Tuning a minibinder against a DUF1579 protein

The target is a DUF1579 domain-containing protein from Actinomycetes, and the sequence used here may be just one domain of it. The site is made mostly of loops, with a few strand residues alongside, and it mixes hydrophobic side chains with charged ones.

Target sequence: MDDQLRHLNALVGEWETDGAHPLLPGEDIRGRATFEWLDGERFLIQRAHYDHPAIPDAVAVIGVTDGRLAMHYFDSRGVHRVYEVSAGPGKWEFRREDPDLAQQFTGTFSDDGTTLTTRGRMSRNGEDWEDDLTLTYRRTAV

Starting binder, 90 residues: GKFGEGMTDEEVREKFRKEAKALFVQFLMQDGSEEARIRTARQVAKLLASAGLEKLDEALEVAEEFAKKQGKEDELKLFKEYLAKVLAAQ

Predicted structure:
């Protein structure tokens, strides 16, 4: 558990994002994200903003709840989701099971930690999986 | 600020069409729960309240154009049903 929290340090900082979604072919999804520890370093705060109107802005709180590493996600549509988080060397994953929309996002860091690429997958029935949002995060200069 | 304040008529039209498309795409991306579908339909109703209810046909045209291109005609029918339900409840 503490090792997973420690691996979240790889996310800390400011990022420019660029992404794609299968329902928006040919449309760039540009944005920015920040990850900052709340004082005490028990919860990591993610803020994301996207310049594309179809992709909602979001805030997330990542930390241990109920004995598991979780992300509580909130967006500008008023949606709240809880994801189970898995973090390791060079890896970042969050997923949720849901009868109406299951999701899994897997990410890998570049060797120097300046680029993170995440790929989303989703299922409406738990059996058939299709592509969701893909994002590339690039660390920004101070 | 009102929808399209400070814009030309053409800029207002392009902004409206872009936002209407975005809401239909959000309807396609969301979970299939009743709550989620109603929530998105309420966002469309809010756009129409801001931009003018007479723009309903244009919003549906935008959604239909997109649905045809993406093979989402069944989802378009569902979108129309939820939107009609939400508009009738106002």
């Amino acid at each position: 558990m503490d090792d997973q929290l420690r691996h979240l340090n790889a996310l800390v900082g400011e990022w420019e994002t660029d992404g794609a979604h299968p329902l928006l072919p040919g449309e760039d999804i540009r944005g920015r994200a920040t990850f900052e520890w709340l004082d005490g370093e028990r919860f990591l705060i993610q803020r994301a903003h996207y310049d594309h109107p179809a992709i909602p802005d979001a805030v997330a709180v990542i930390g241990v709840t109920d004995g598991r590493l979780a992300m509580h996600y909130f967006d500008s549509r008023g949606v709240h989701r809880v994801y189970e988080v898995s973090a390791g060397p060079g890896k970042w994953e969050f997923r949720r099971e849901d009868p109406d929309l299951a999701q899994q996002f897997t990410g890998t860091f570049s060797d120097d930690g300046t680029t993170l690429t995440t790929r989303g997958r989703m299922s409406r029935n738990g059996e058939d999986w299709e592509d969701d949002l893909t994002l590339t995060y690039r660390r920004t200069a101070v | 600020g009102k929808f399209g304040e400070g814009m030309t008529d053409e800029e207002v039209r392009e902004k409206f069409r872009k936002e209407a498309k975005a809401l239909f795409v959000q309807f396609l991306m969301q979970d299939g729960s009743e709550e989620a579908r109603i929530r998105t339909a309420r966002q469309v109703a809010k756009l129409l309240a801001s931009a003018g209810l007479e723009k309903l046909d244009e919003a549906l045209e935008v959604a239909e154009e997109f649905a045809k291109k993406q093979g989402k005609e069944d989802e378009l029918k569902l979108f129309k049903e939820y939107l009609a339900k939400v508009l009738a409840a106002q």

All structures and outcomes here come from computation, so they reflect predicted interfaces and not affinities measured in the lab.

The binder starts out touching the target through helix 1 and the loop after it. Binder A22, V25, L28 and M29 cover a largely hydrophobic patch formed by target H21, L23, L24, P53, A54 and I55. Binder K21 pairs with target E27, binder Q26 hydrogen bonds to the target backbone, and binder D31 lies against target D100 and L101. Each mutant is made from the best design so far, which I call the baseline, and is compared with it.

The first mutant combines A22S and V25I, and predicted binding is sharply reduced. In the baseline, these helix 1 residues sit snugly on the target, A22 against P53 and A54, and V25 against L24 and A54. The mutant has no reliable modelled pose, so there are no new contacts to read. Serine brings a hydroxyl to a nonpolar surface and isoleucine needs more room than valine, and either could be responsible.

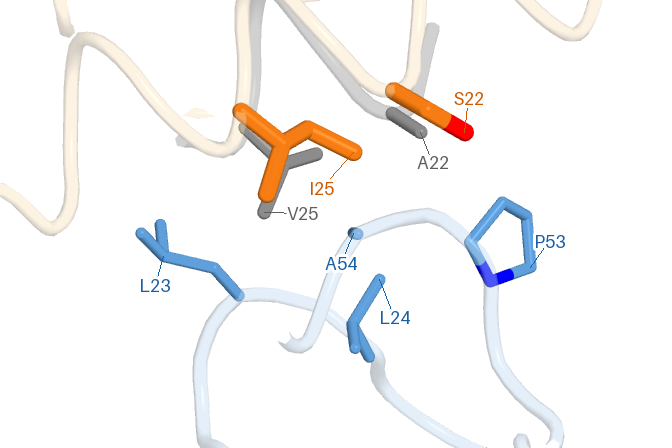
Binder changes A22S and V25I near target L23, L24, P53 and A54, with old side chains in gray, new ones in orange and target residues in blue. In every panel, a dashed line is a polar contact in that particular model; the description keeps to bonds found in a majority of the models.

With M29K, predicted affinity is much lower. Binder M29, at the end of helix 1, nestles among target H21, L23, L24 and I55, and with lysine there the complex cannot be modelled with confidence. Lysine is similarly long and flexible, but it ends in a charge, which is probably costly to bury among these side chains.

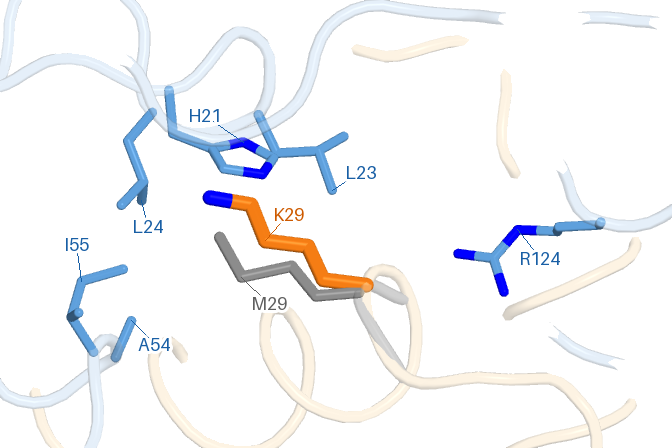
M29K, laid onto the earlier design's pose, with target H21, L23, L24, A54, I55 and R124.

S33D underperforms in silico. Binder S33, in the loop, only grazes target D100, and the aspartate makes no lasting contact. Elsewhere, binder Q26 loses its hydrogen bond to target A54, binder M29 comes off target L24, and binder D31 moves away from target D100. A plausible reading is that another negative charge near D100 pushes the loop away and disturbs the helix.

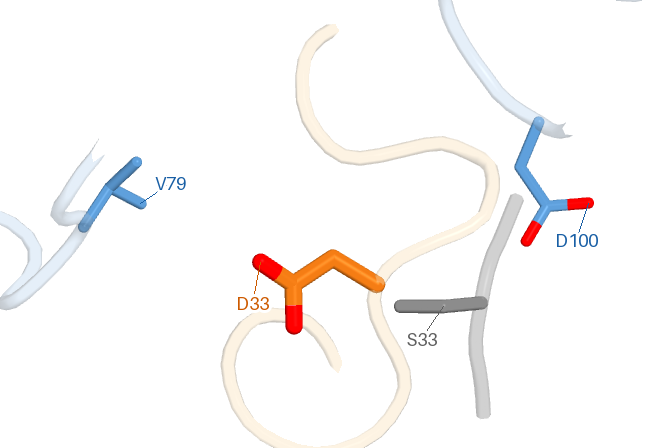
S33D with target V79 and D100.

R39Q, in helix 2, reduces predicted binding. The arginine just brushes target R77 and V79, and the glutamine is equally peripheral, near target R77 and G78. Binder Q26 again loses its bond to target A54, and binder D31 no longer sits close to target D100. The faint contacts at position 39 do not explain the result, so the effect may be indirect.

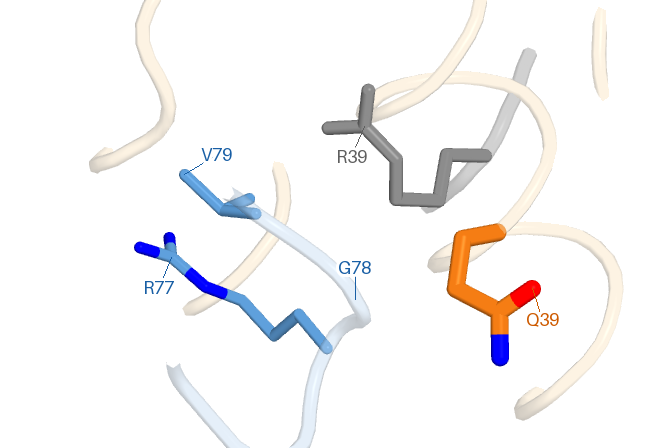
R39Q with target R77, G78 and V79.

F66T leaves predicted binding essentially unchanged. Binder F66, in helix 3, has only a glancing contact with target L23. The shorter threonine has no consistent contact, while binder Q70 now rests against L23. The phenyl ring seems to add little that a neighbor cannot replace, and the starting design remains the baseline.

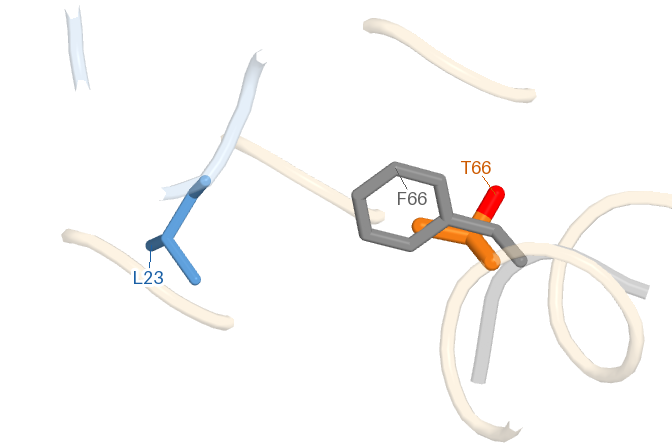
F66T with target L23.

Pairing A22M with G32N gives lower predicted affinity. In helix 1, the methionine keeps alanine's contact with target P53 but not with A54. Binder V25 and Q26 also lose interactions with A54, and Q26 leaves target R77. The loop actually gains: where glycine scarcely touched the target, N32 forms a backbone-to-backbone hydrogen bond with D100 and leans on R124, and binder D31 picks up a salt bridge to target R81. I suspect the bulky methionine props the helix off the surface, though neither change is tested alone.

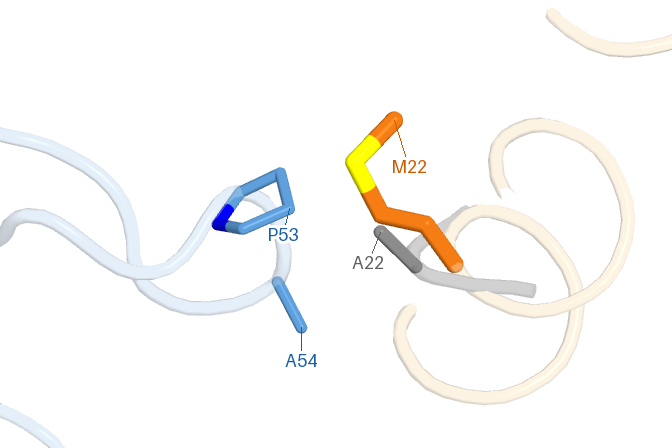
A22M with target P53 and A54.

Predicted binding is reduced by K21M. The lysine in helix 1 forms a salt bridge with target E27, whereas methionine hardly reaches that residue, and binder M29 also loses contact with target L24. Since methionine offers similar length without the charge, the charge is probably what counts.

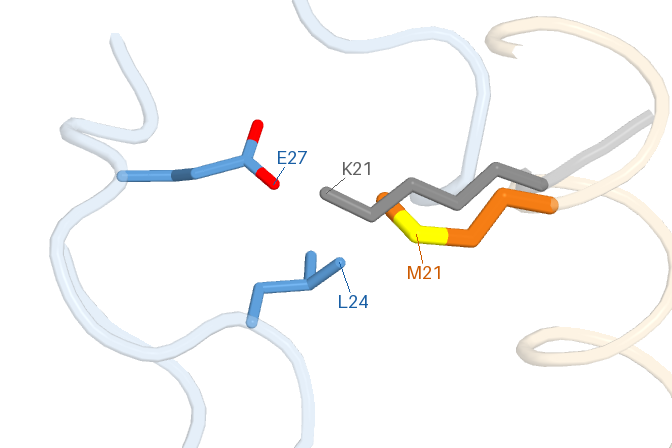
K21M with target L24 and E27.

The mutant with Q26E and L28Q underperforms by a wide margin in silico. In the baseline, binder Q26 hydrogen bonds to the backbone of target P53 and A54 and lies against A54 and R77. Binder L28 covers target L23, and its backbone bonds to target R124. No dependable pose emerges for the mutant. Glutamate cannot donate hydrogen bonds to backbone carbonyls as glutamine can, and L28Q puts a polar group against a leucine, so both helix 1 changes are suspects.

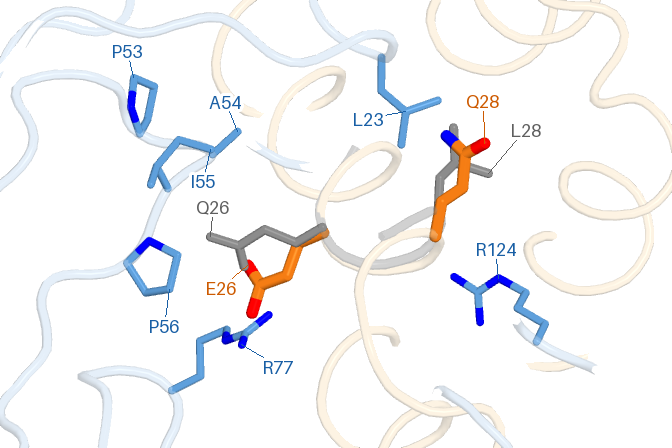
Q26E and L28Q with target L23, P53, A54, I55, P56, R77 and R124.

D31E improves predicted binding. The aspartate in the binder's loop touches target D100 and L101, with its charge uncomfortably near that of D100. Glutamate keeps both contacts and forms salt bridges with R81 and R96 on the target's strands, although it now comes near target D98. The extra methylene apparently carries the carboxylate far enough to reach the arginines. This mutant becomes the baseline.

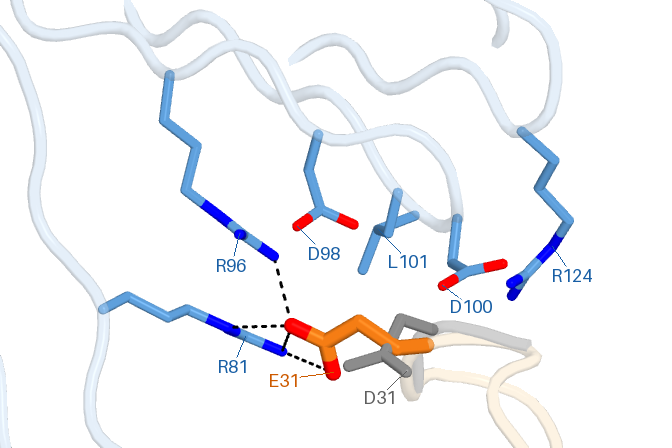
D31E with target R81, R96, D98, D100, L101 and R124.

Adding F16L and F66Y together raises predicted affinity. Position 16, in helix 1, has no regular contact with the target as either residue. In helix 3, Y66 settles against target L23 and hydrogen bonds to its backbone, which phenylalanine's side chain cannot do. That makes the tyrosine the likelier source of the gain, but an effect of L16 within the binder cannot be excluded. Both changes join E31 in the baseline.

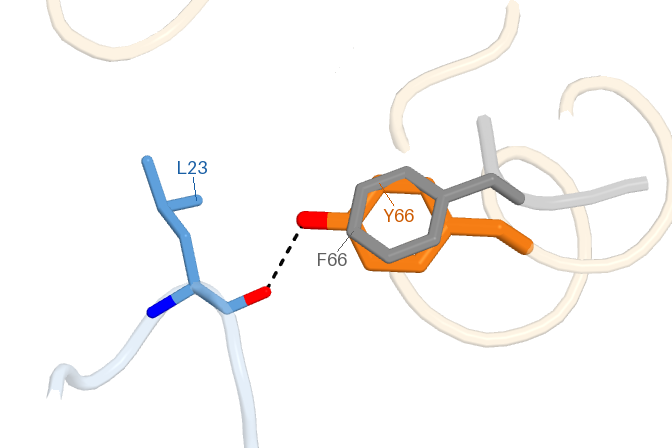
F66Y with target L23.

For V25F with L28P, predicted binding falls steeply. The baseline uses V25 to contact target L24 and A54, and L28 to contact target L23 and R124, while the mutant cannot be placed on the target with any certainty. Phenylalanine may be too large for the valine's space, and proline both removes the leucine side chain and tends to distort a helix. Their effects cannot be separated here.

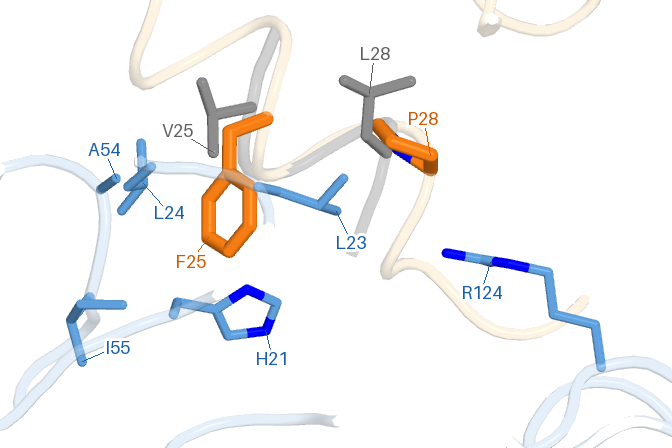
V25F and L28P with target H21, L23, L24, A54, I55 and R124.

M29L with K72R gives much lower predicted affinity. Binder L29 still touches target H21 and L23, but it gives up L24 and I55 and meets target M122 instead. Binder Y66 also stops resting on L23. In helix 4, position 72 stays marginal, with lysine skimming target L23 and arginine skimming L23 and E130. The contacts suggest that branched leucine cannot follow methionine's path into the patch, although K72R may contribute.

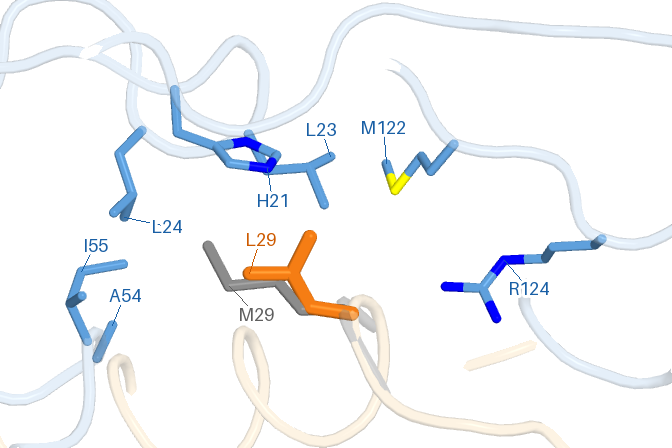
M29L with target H21, L23, L24, A54, I55, M122 and R124.

Q26H combined with M29L also strongly reduces predicted binding. Binder H26 stays against target A54 and R77, but bonds to the backbone of A54, where the baseline's glutamine bonds to P53. Binder L29 again trades target L24 and I55 for M122, and binder Y66 again loses its nonpolar contact with L23. Seeing the same shift with different companion changes points toward M29L, without isolating it.

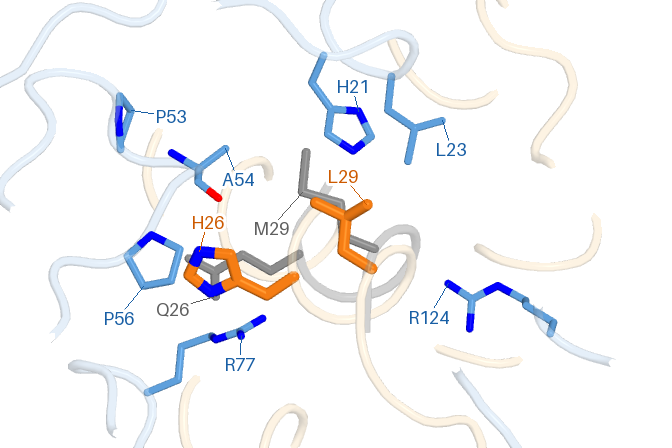
M29L and Q26H with target H21, L23, P53, A54, P56, R77 and R124.

G32R outperforms the baseline in silico. Glycine in the binder's loop only lightly touches target D100 and R124. Arginine lies against both and makes a backbone hydrogen bond to D100, much as asparagine did alongside A22M. The gain comes despite the like charge of R124 nearby and looser contact between binder Y66 and target L23. No salt bridge appears, so added surface contact and a better anchored loop are the likely reasons. R32 is carried forward.

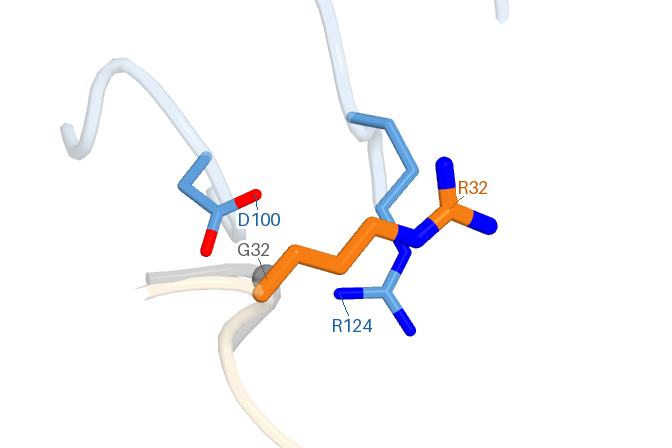
G32R with target D100 and R124.

After K21R, predicted binding is about the same. Arginine keeps the salt bridge from helix 1 to target E27. Taken with K21M, this suggests the position needs a positive charge and accepts either side chain. The baseline keeps its lysine.

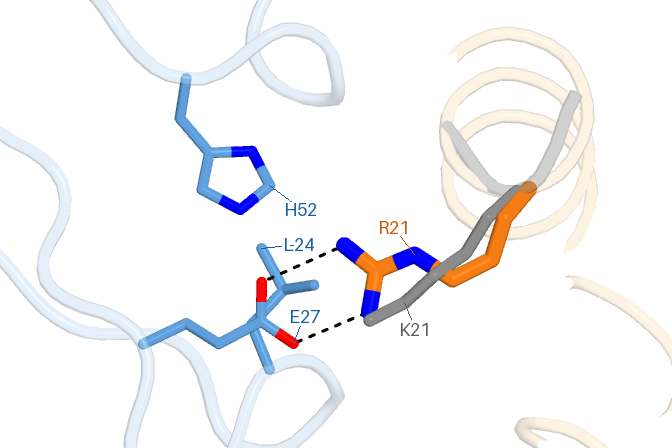
K21R with target L24, E27 and H52.

E31D, which restores the original loop residue, lowers predicted affinity. The aspartate still touches target L101, but it loses the salt bridges to target R81 and R96 and is back beside the negative charge of D100. Glutamate's reach therefore seems to matter with R32 present too, and E31 stays.

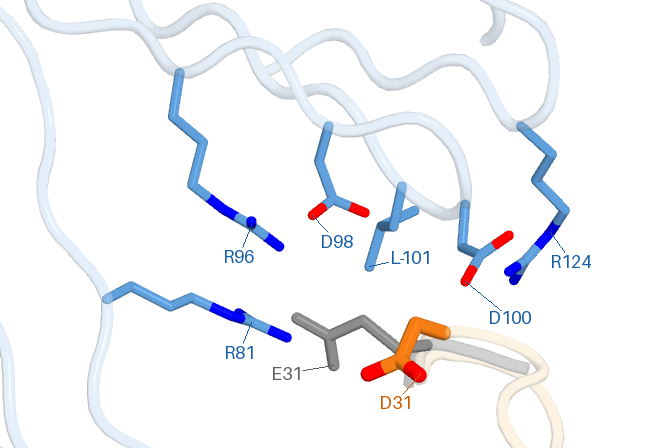
E31D with target R81, R96, D98, D100, L101 and R124.

The best design overall carries F16L, D31E, G32R and F66Y. Its predicted binding is greatly improved over the start, and its interface is modelled with confidence.

Final binder: GKFGEGMTDEEVREKLRKEAKALFVQFLMQERSEEARIRTARQVAKLLASAGLEKLDEALEVAEEYAKKQGKEDELKLFKEYLAKVLAAQ

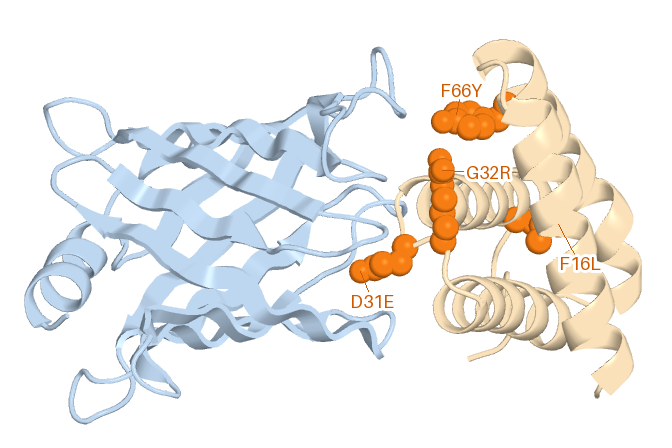
The whole final complex, with the target in pale blue, the binder in pale orange and the side chains that differ from the start as orange spheres.

For this target, the predictions favor a closely fitting helix on the hydrophobic patch. That means binder M29 reaching target H21, L23, L24 and I55, small A22 and V25 against target A54, L28 on target L23, and Q26 bonding to the target backbone at P53 and A54. Apart from M29K, changes to these residues come only in pairs, so the individual preferences are less certain than the sensitivity of the group.

Around that core, the predictions favor lysine or arginine at binder position 21 for target E27, glutamate at 31 for target R81 and R96, and arginine at 32 against target D100 and R124. Tyrosine at binder position 66 offers a hydrogen bond to the backbone of target L23, though its benefit is seen only together with F16L. They argue against charge at binder position 29, aspartate at 31 or 33 near target D100, and glutamine in place of R39. More tentatively, they also disfavor leucine at 29, extra bulk at 22 or 25, and polar residues or proline at 28.